The target was a DUF4364 family protein from a Clostridiaceae bacterium, possibly a single domain of it, and the binder was a 124-residue nanobody. All structures and binding effects described here were computed, and none was measured experimentally.

Target sequence: MSNSQLPNAKLIILYILQKLPGISATDLMKQSIDSLYMDYFMFSQAKDELLRDHLMIESVRKGETRKNASGHPVALCDITPEGQSVLNRLLPTLPTAALSYLTAEASKSVINIKKSTEIRAYFEPDADGHYNVHMILKEGERIVANITLNAPTERIAEQMCTRWKSATSDIYATLINQLSEST

Starting nanobody sequence: QVQLVESGGGLVQTGDSLRLSCAASGRTFSIDTMGWFRQAPGKERELVAAIKWSGGSTYYADFAKGRFTISRDNAKNMLYLRMSSLKPEDTAVYYCAADTKERVGGRLKRTLYWGQGTQVTVSS

Co-folded model of the target and the binder:
């Protein structure tokens, strides 16, 4: 199996990493295998060689509870600058049909990932001429945050919605840290 | 669903040979590729060798080349790994794995099945 298919498998993995930064190792495997351009064994070899050659990296989040096939916490995956350079140079060597499929599938995966994390913000005027700003974060069916704050102007309300959508995780973490700090 | 049962592991000395076997049962018509992984204590599970069920193309990790031979018997649904010139670093639990391809809900889906593992210990 160390043939022309292994280089294509590596490029496919790098392409997915470019489109889906921070994808979990489990999801990377699923995307790669669902392409039907490699089986699990080819994926395993390709990924191991990409890691060995420093074309991709893995990192484990603090407190990760999901487990991989080895019984260890699931890692998040990213392409390195060298991996990006290799991908840019060699992408034209992929068959056109493979590239077209990967482009379409990556778009679907972005939508599916966003559906598992729902971020909403909107505002409405209140009786006093101010605005109630609603900021919501859901993960699947679970409401993680549902915050209502009053804003004095429409401009401020709009800015709060924009900031929530663009910096949700940072804002949520700040709130949790401030509210959960002991003493 | 596919069931995999490994056998043939054990304690051997450096330089010995050992043959691992894996019996596949269940929906074996869906098997596309079979192979072996291994996991030493504290390490990640790593690919050893794989073989395409149709056509018989083989693949080996670098550490296995020249020492290990993967083979299959499609009629008996058996996978084999002959290991020679064994070294202490080959000590691990060896897992049989099968990558299947089936149509589920009108779409092709790959599923990976694992055996329970068989211990190989190579003493110095």
């Amino acid at each position: 199996m160390s043939n022309s298919q292994l280089p294509n498998a590596k490029l496919i993995i790098l392409y997915i990493l470019q489109k889906l930064p921070g994808i979990s190792a489990t999801d990377l495997m699923k995307q790669s295998i669902d392409s039907l351009y490699m089986d699990y064994f080819m994926f395993s070899q390709a990924k191991d060689e990409l890691l060995r050659d420093h074309l991709m990296i893995e990192s484990v989040r603090k407190g990760e509870t999901r487990k991989n096939a080895s019984g260890h916490p699931v890692a998040l995956c990213d392409i390195t600058p060298e991996g990006q350079s290799v991908l840019n140079r060699l992408l034209p060597t992929l068959p056109t049909a493979a590239l077209s499929y990967l482009t379409a599938e990556a778009s679907k995966s972005v939508i599916n990932i966003k559906k598992s994390t729902e971020i909403r913000a909107y505002f409405e005027p209140d009786a006093d001429g101010h605005y109630n700003v609603h900021m919501i974060l859901k993960e699947g069916e679970r409401i993680v945050a549902n915050i209502t704050l009053n804003a004095p102007t429409e401009r401020i309300a709009e800015q709060m919605c924009t900031r929530w959508k663009s910096a949700t995780s940072d804002i949520y973490a700040t709130l949790i840290n401030q509210l959960s700090e002991s003493t | 669903q596919v069931q995999l049962v490994e056998s043939g592991g054990g304690l051997v000395q450096t330089g010995d040979s050992l043959r691992l076997s894996c019996a596949a049962s269940g929906r074996t018509f869906s098997i596309d590729t079979m192979g072996w992984f291994r996991q030493a204590p504290g390490k990640e599970r790593e690919l050893v060798a794989a073989i395409k069920w149709s056509g018989g193309s083989t693949y080996y990790a670098d550490f296995a080349k020249g020492r290990f031979t993967i083979s299959r018997d499609n009629a008996k649904n058996m996978l084999y790994l002959r290991m020679s010139s064994l070294k202490p670093e080959d000590t691990a639990v060896y897992y049989c794995a099968a990558d299947t391809k089936e149509r589920v809900g009108g779409r092709l889906k790959r599923t990976l099945y694992w055996g329970q593992g068989t211990q190989v210990t190579v003493s110095s």

Residues were numbered sequentially along each chain, not by an antibody scheme. The site centred on the target's helical Y40 and F41 and the preceding loop, containing L36, M38 and D39. It extended to helical I33, S44, Q45 and R52, to M1, and to a loop spanning N68 to H72. The nanobody met this surface with its three CDRs and its framework. Each trial modified the running best, initially the starting design, and was compared with it.

## Trial 1: CDR1 and CDR2

T33L+K52R+Y59W caused a large decrease in predicted affinity. Binder T33 had hydrogen-bonded to target D39 and lain against F41, K52 had formed a salt bridge with D39, and Y59 had contacted M1 and Q45. Leucine cannot make that side-chain hydrogen bond, but the variant could not be placed reliably and no single cause was identifiable.

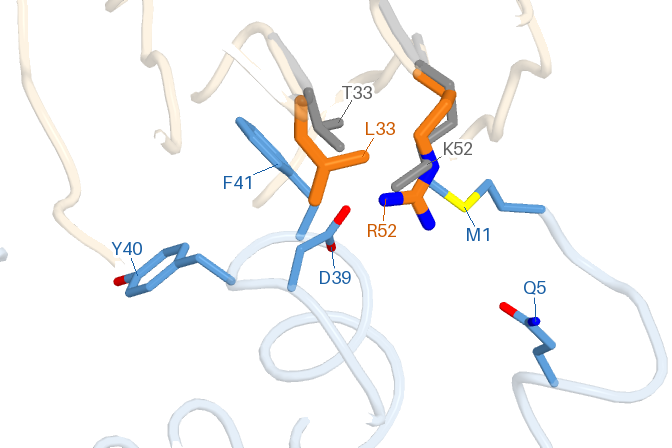
T33L and K52R overlaid on the earlier pose near target D39, Y40 and F41, with old side chains gray, new ones orange and target residues blue. Only one of the repeated predictions is pictured each time, with dashes for its possible hydrogen bonds; a bond that most other predictions lack is treated as absent in the text.

## Trial 2: CDR3

R110F was predicted to be severely damaging. The arginine had rested against target I33 and D39 and hydrogen-bonded to the M38 backbone. Phenylalanine removed a donor and a positive charge beside an acidic residue, which may have mattered in this background, although no dependable complex emerged to show it.

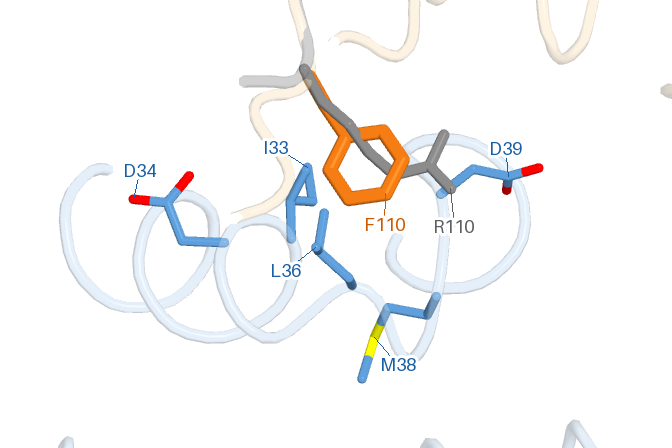
R110F overlaid on the earlier pose beside target I33, L36, M38 and D39.

## Trial 3: CDR2

With T58M, predicted binding was essentially unchanged. Threonine and methionine both only grazed target M1, so the longer side chain added no substantial contact. The substitution was not kept.

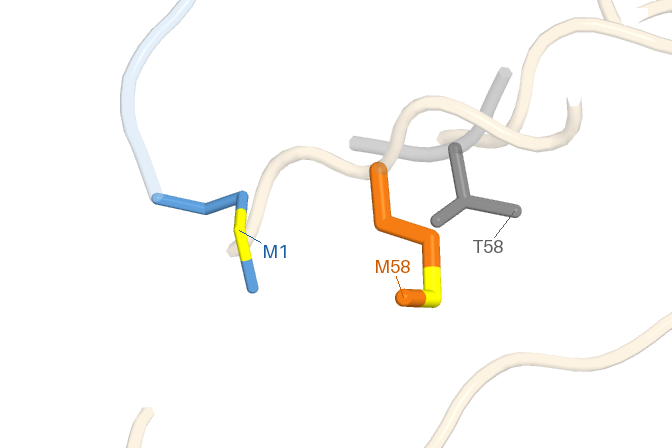
T58M beside target M1.

## Trial 4: CDR3

K101D made the nanobody far less likely to bind, by the model. The lysine had no persistent target contact and the variant's placement was uncertain, so contacts did not explain the result. The starting design remained the running best.

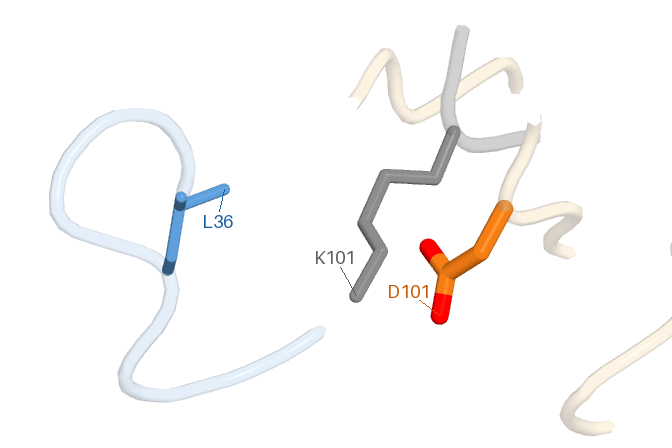
K101D shown with target L36.

## Trial 5: CDR2

A50Y increased predicted affinity and was carried forward. Alanine had contacted only target F41; tyrosine kept that contact and also reached Q45, lying against it and forming a hydrogen bond. An aromatic ring with a polar tip appeared to suit these adjacent hydrophobic and polar residues. Binder L47 gained contact with target S44 and Q45, while R45 lost its hydrogen bond to the A69 backbone and L108 lost contact with L36.

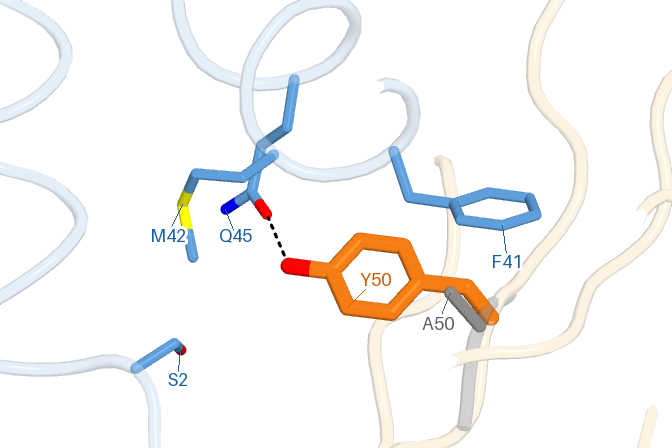
A50Y beside target F41, M42 and Q45.

## Trial 6: CDR2 and CDR3

Y59H+D99R+L112V was predicted to be strongly deleterious. Binder Y59 had contacted target Q45, and L112 had contacted Y40. D99 had lain against F41 and the like-charged D39, hydrogen-bonding to the Y40 backbone. Arginine offered a charge complementary to D39, but no reliable arrangement was obtained and the substitutions' effects could not be separated.

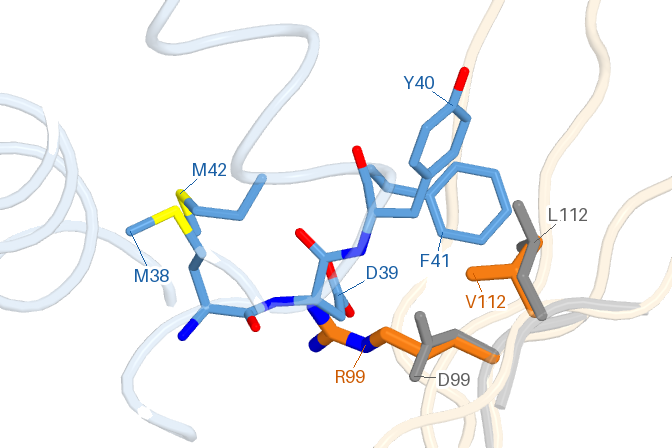
D99R and L112V overlaid on the earlier pose near target D39, Y40 and F41.

## Trial 7: CDR3

Predicted binding was reduced by A97L+D99W+R110N. Binder L97 added target Y40 to the alanine's F41 contact. W99 spread across I33, D39, Y40 and F41 but lacked the aspartate's backbone hydrogen bond, and N110 only brushed L36, whereas arginine had contacted D39. Framework Q39 and E44 also lost hydrogen bonds to target S70. The added hydrophobic contact apparently did not offset these losses, and the variant was discarded.

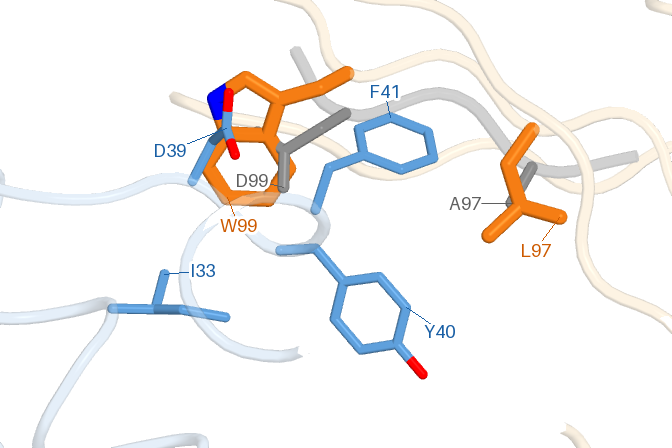
A97L and D99W among target I33, D39, Y40 and F41.

## Trial 8: CDR1, CDR2 and CDR3

Predicted affinity fell sharply with T33D+Y59S+L112Y. The original side chains had contacted target D39 and F41, Q45, and Y40, respectively. Replacing a hydrogen-bond partner of D39 with another acid could have introduced repulsion, but this remained conjecture because the complex was poorly defined.

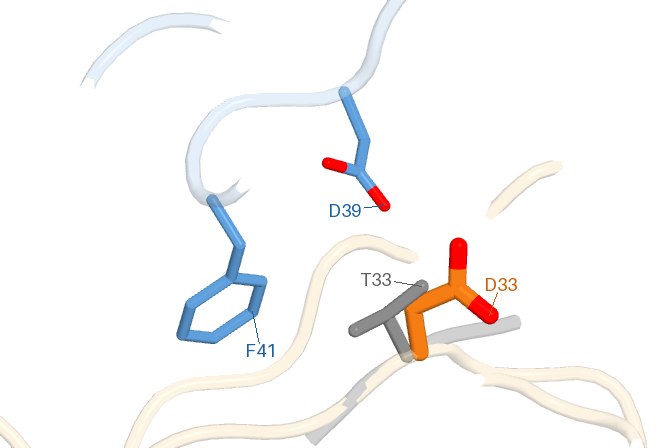
T33D overlaid on the earlier pose beside target D39 and F41.

## Trial 9: CDR3

D99S+R107K+R110F was predicted to be advantageous and became the running best. Serine replaced the like-charge pairing with a hydrogen bond to target D39 and kept contact with F41, though it gave up the bond to the Y40 backbone. F110 covered I33, L36, M38 and D39, whereas arginine had by then contacted only D39. Neither residue at binder position 107 engaged the target consistently, and framework E44 lost its hydrogen bond to S70.

The contrast with trial 2 showed that R110F depended on context. Removing the acid at 99 may have made the arginine's charge dispensable, freeing position 110 for hydrophobic contact. However, Y50 and K107 also distinguished the two variants.

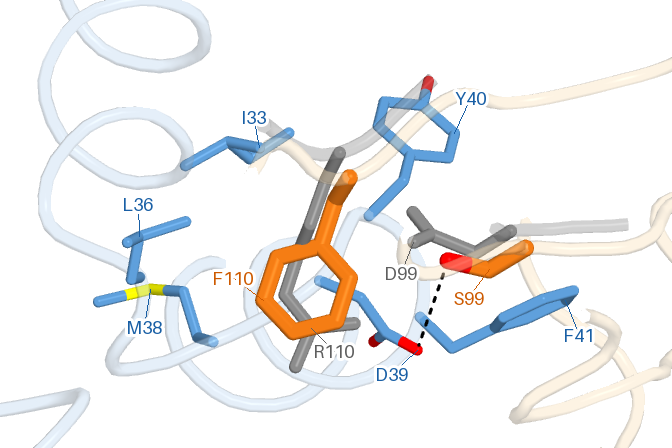
D99S and R110F beside target I33, L36, M38, D39 and F41.

## Trial 10: CDR1, CDR2 and CDR3

D32E+Y50F+S99L greatly reduced predicted binding. The substitutions removed the binder hydroxyls that had bonded to target Q45 and D39, while position 32 stayed acidic near D39. Losing those bonds was a plausible cause, but the variant had no trustworthy placement from which to judge.

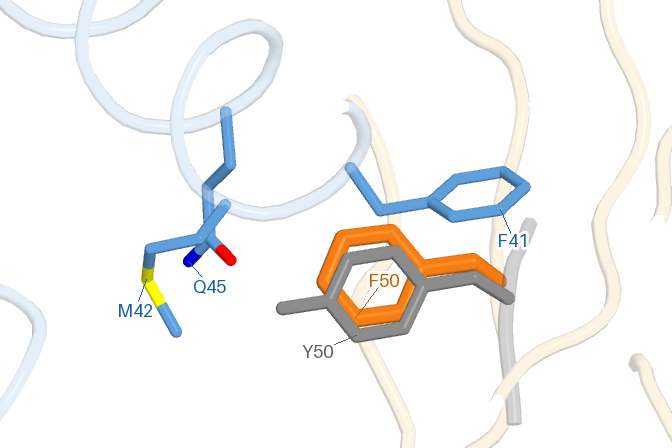
Y50F beside target F41, M42 and Q45.

## Trial 11: CDR2 and CDR3

The G55M+Y59S+T100V variant was more likely to bind, by the model, and became the running best. Binder positions 55 and 100 made no sustained target contact before or after, and S59 only skimmed target Q45, which tyrosine had contacted more fully. Binder L112 gained contact with F41, but the contacts otherwise offered little explanation. The result did show that Y59S, also present in trial 8, could be accommodated.

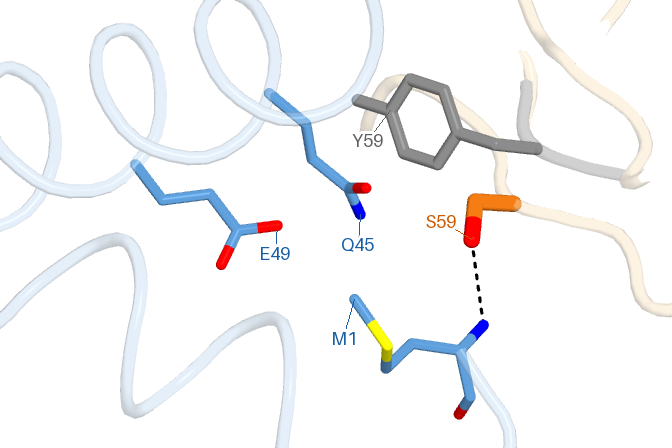
Y59S near target M1, Q45 and E49.

## Trial 12: CDR2

S57A was predicted to be neutral and was not retained. Serine had made marginal contact with target M1 and alanine made no lasting contact, suggesting that this hydroxyl contributed little.

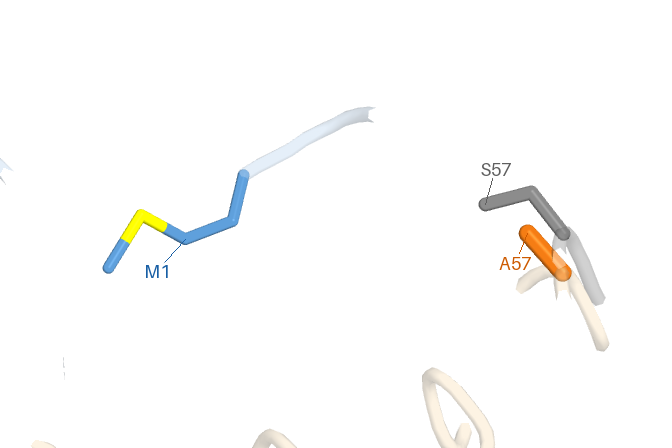
S57A near target M1.

## Trial 13: CDR1, CDR2 and CDR3

A large decrease in predicted affinity followed D32R+Y50L+F110Y. Binder R32 removed the like charge near target D39 but found no stable partner. L50 kept F41 and lost both the contact and the hydrogen bond with Q45, while Y110 covered the same residues as phenylalanine. The nanobody shifted, and its E44 no longer lay against target H72. Loss of Q45 was a possible contributor, but was not tested alone.

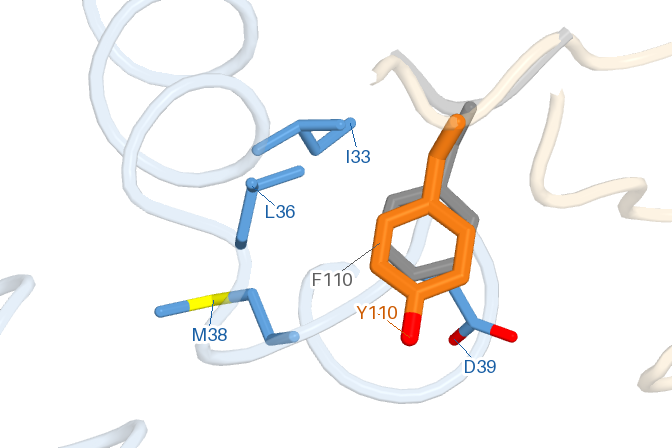
F110Y beside target I33, L36, M38 and D39.

## Trial 14: CDR2 and CDR3

Y50D+S59N+F110N was predicted to be highly deleterious. Binder D50 contacted only target F41, although N59 supplied a replacement hydrogen bond to Q45. N110 bonded to the I33 and M38 backbones but lost contact with L36. Framework L47 exchanged Q45 for F41, F37 lost S44, and D32 no longer sat close to D39. The new hydrogen bonds seemingly could not compensate for removing both aromatic rings.

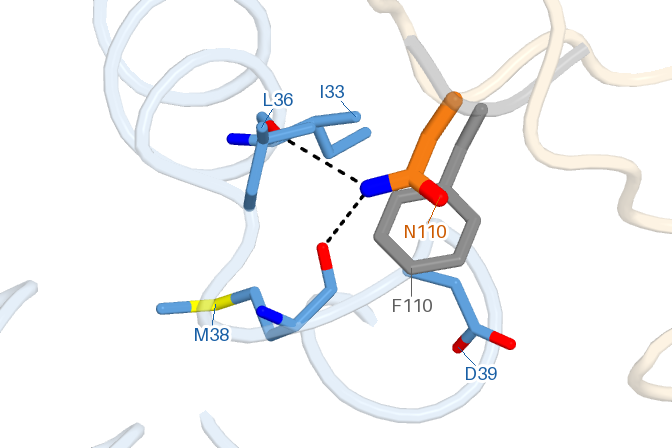
F110N beside target I33, L36, M38 and D39.

## Trial 15: CDR2 and CDR3

Predicted binding was much reduced with Y50A+S59Y+F110Y, which restored the starting residues at 50 and 59. Binder A50 retained only target F41, and Y59 contacted Q45 without a hydrogen bond. Y110 kept the phenylalanine's partners, L47 gained F41, and F37 lost S44. As in trial 13, losing Y50 could not be separated from adding a hydroxyl at 110.

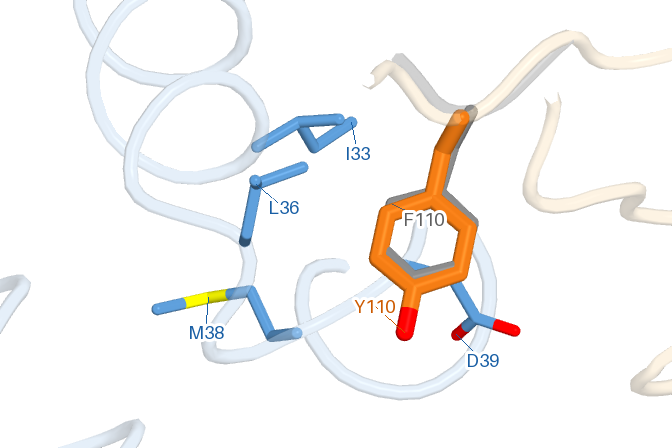
F110Y shown with target I33, L36, M38 and D39.

## Trial 16: CDR1, CDR2 and CDR3

G35S+Y50W+F110G left the nanobody much less likely to bind, by the model. Binder G35 had lightly touched target F41, so serine and the bulkier W50 may have crowded that residue. Glycine at 110 removed the ring covering I33, L36 and M38. The variant's position on the target was too uncertain to distinguish these effects.

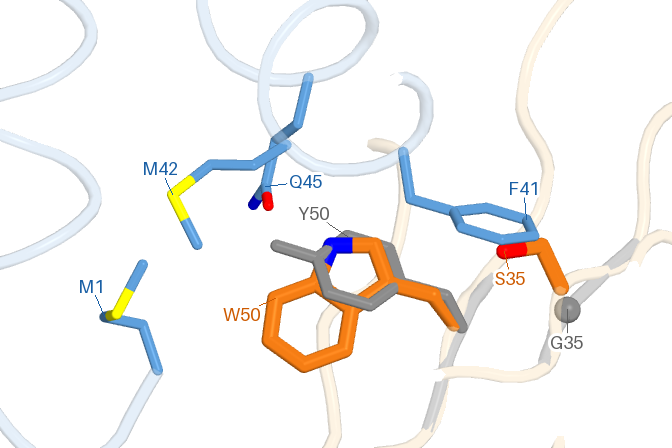
G35S and Y50W overlaid on the earlier pose near target F41, M42 and Q45.

## Overall best and target preferences

The overall best came from trial 11 and carried A50Y+G55M+Y59S+D99S+T100V+R107K+R110F. Its predicted binding was greatly improved over the start, and its interface was modelled with confidence.

Final nanobody sequence: QVQLVESGGGLVQTGDSLRLSCAASGRTFSIDTMGWFRQAPGKERELVAYIKWSMGSTSYADFAKGRFTISRDNAKNMLYLRMSSLKPEDTAVYYCAASVKERVGGKLKFTLYWGQGTQVTVSS

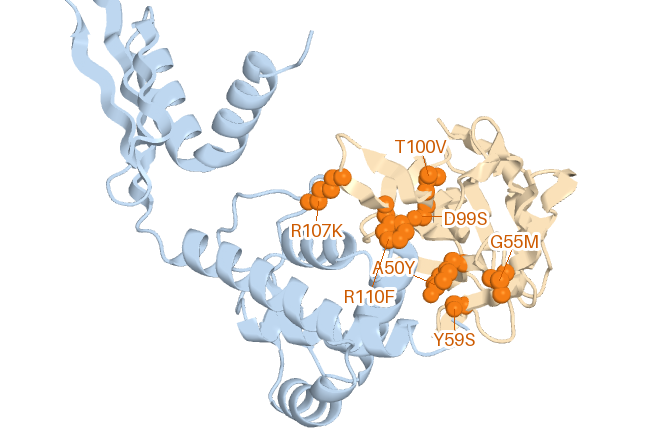
The final complex, with the target pale blue, the binder pale orange and side chains differing from the start as orange spheres.

The predictions favored a largely hydrophobic surface around target Y40 and F41, supplied by binder F37, Y50, A97, L112 and W114. They favored tyrosine at binder position 50, bridging F41 and Q45; this was the only gain isolated to one substitution, and every replacement occurred in a much poorer combination. Target D39 was best served by the small hydroxyl side chains of T33 and S99, and the I33, L36 and M38 patch by L108 and F110, the latter favored only alongside other changes. Framework contacts, never varied directly, completed the interface: L47 with target S44 and Q45, E44 with H72, and a salt bridge from D62 to R52.

The predictions argued against R110F alone in the starting design, K101D, and combinations that replaced T33 or put a large side chain at 99, while positions 57 and 58 offered little. They favored retaining Y50, S99 and F110 together over trading them for extra bulk or additional hydrogen bonds.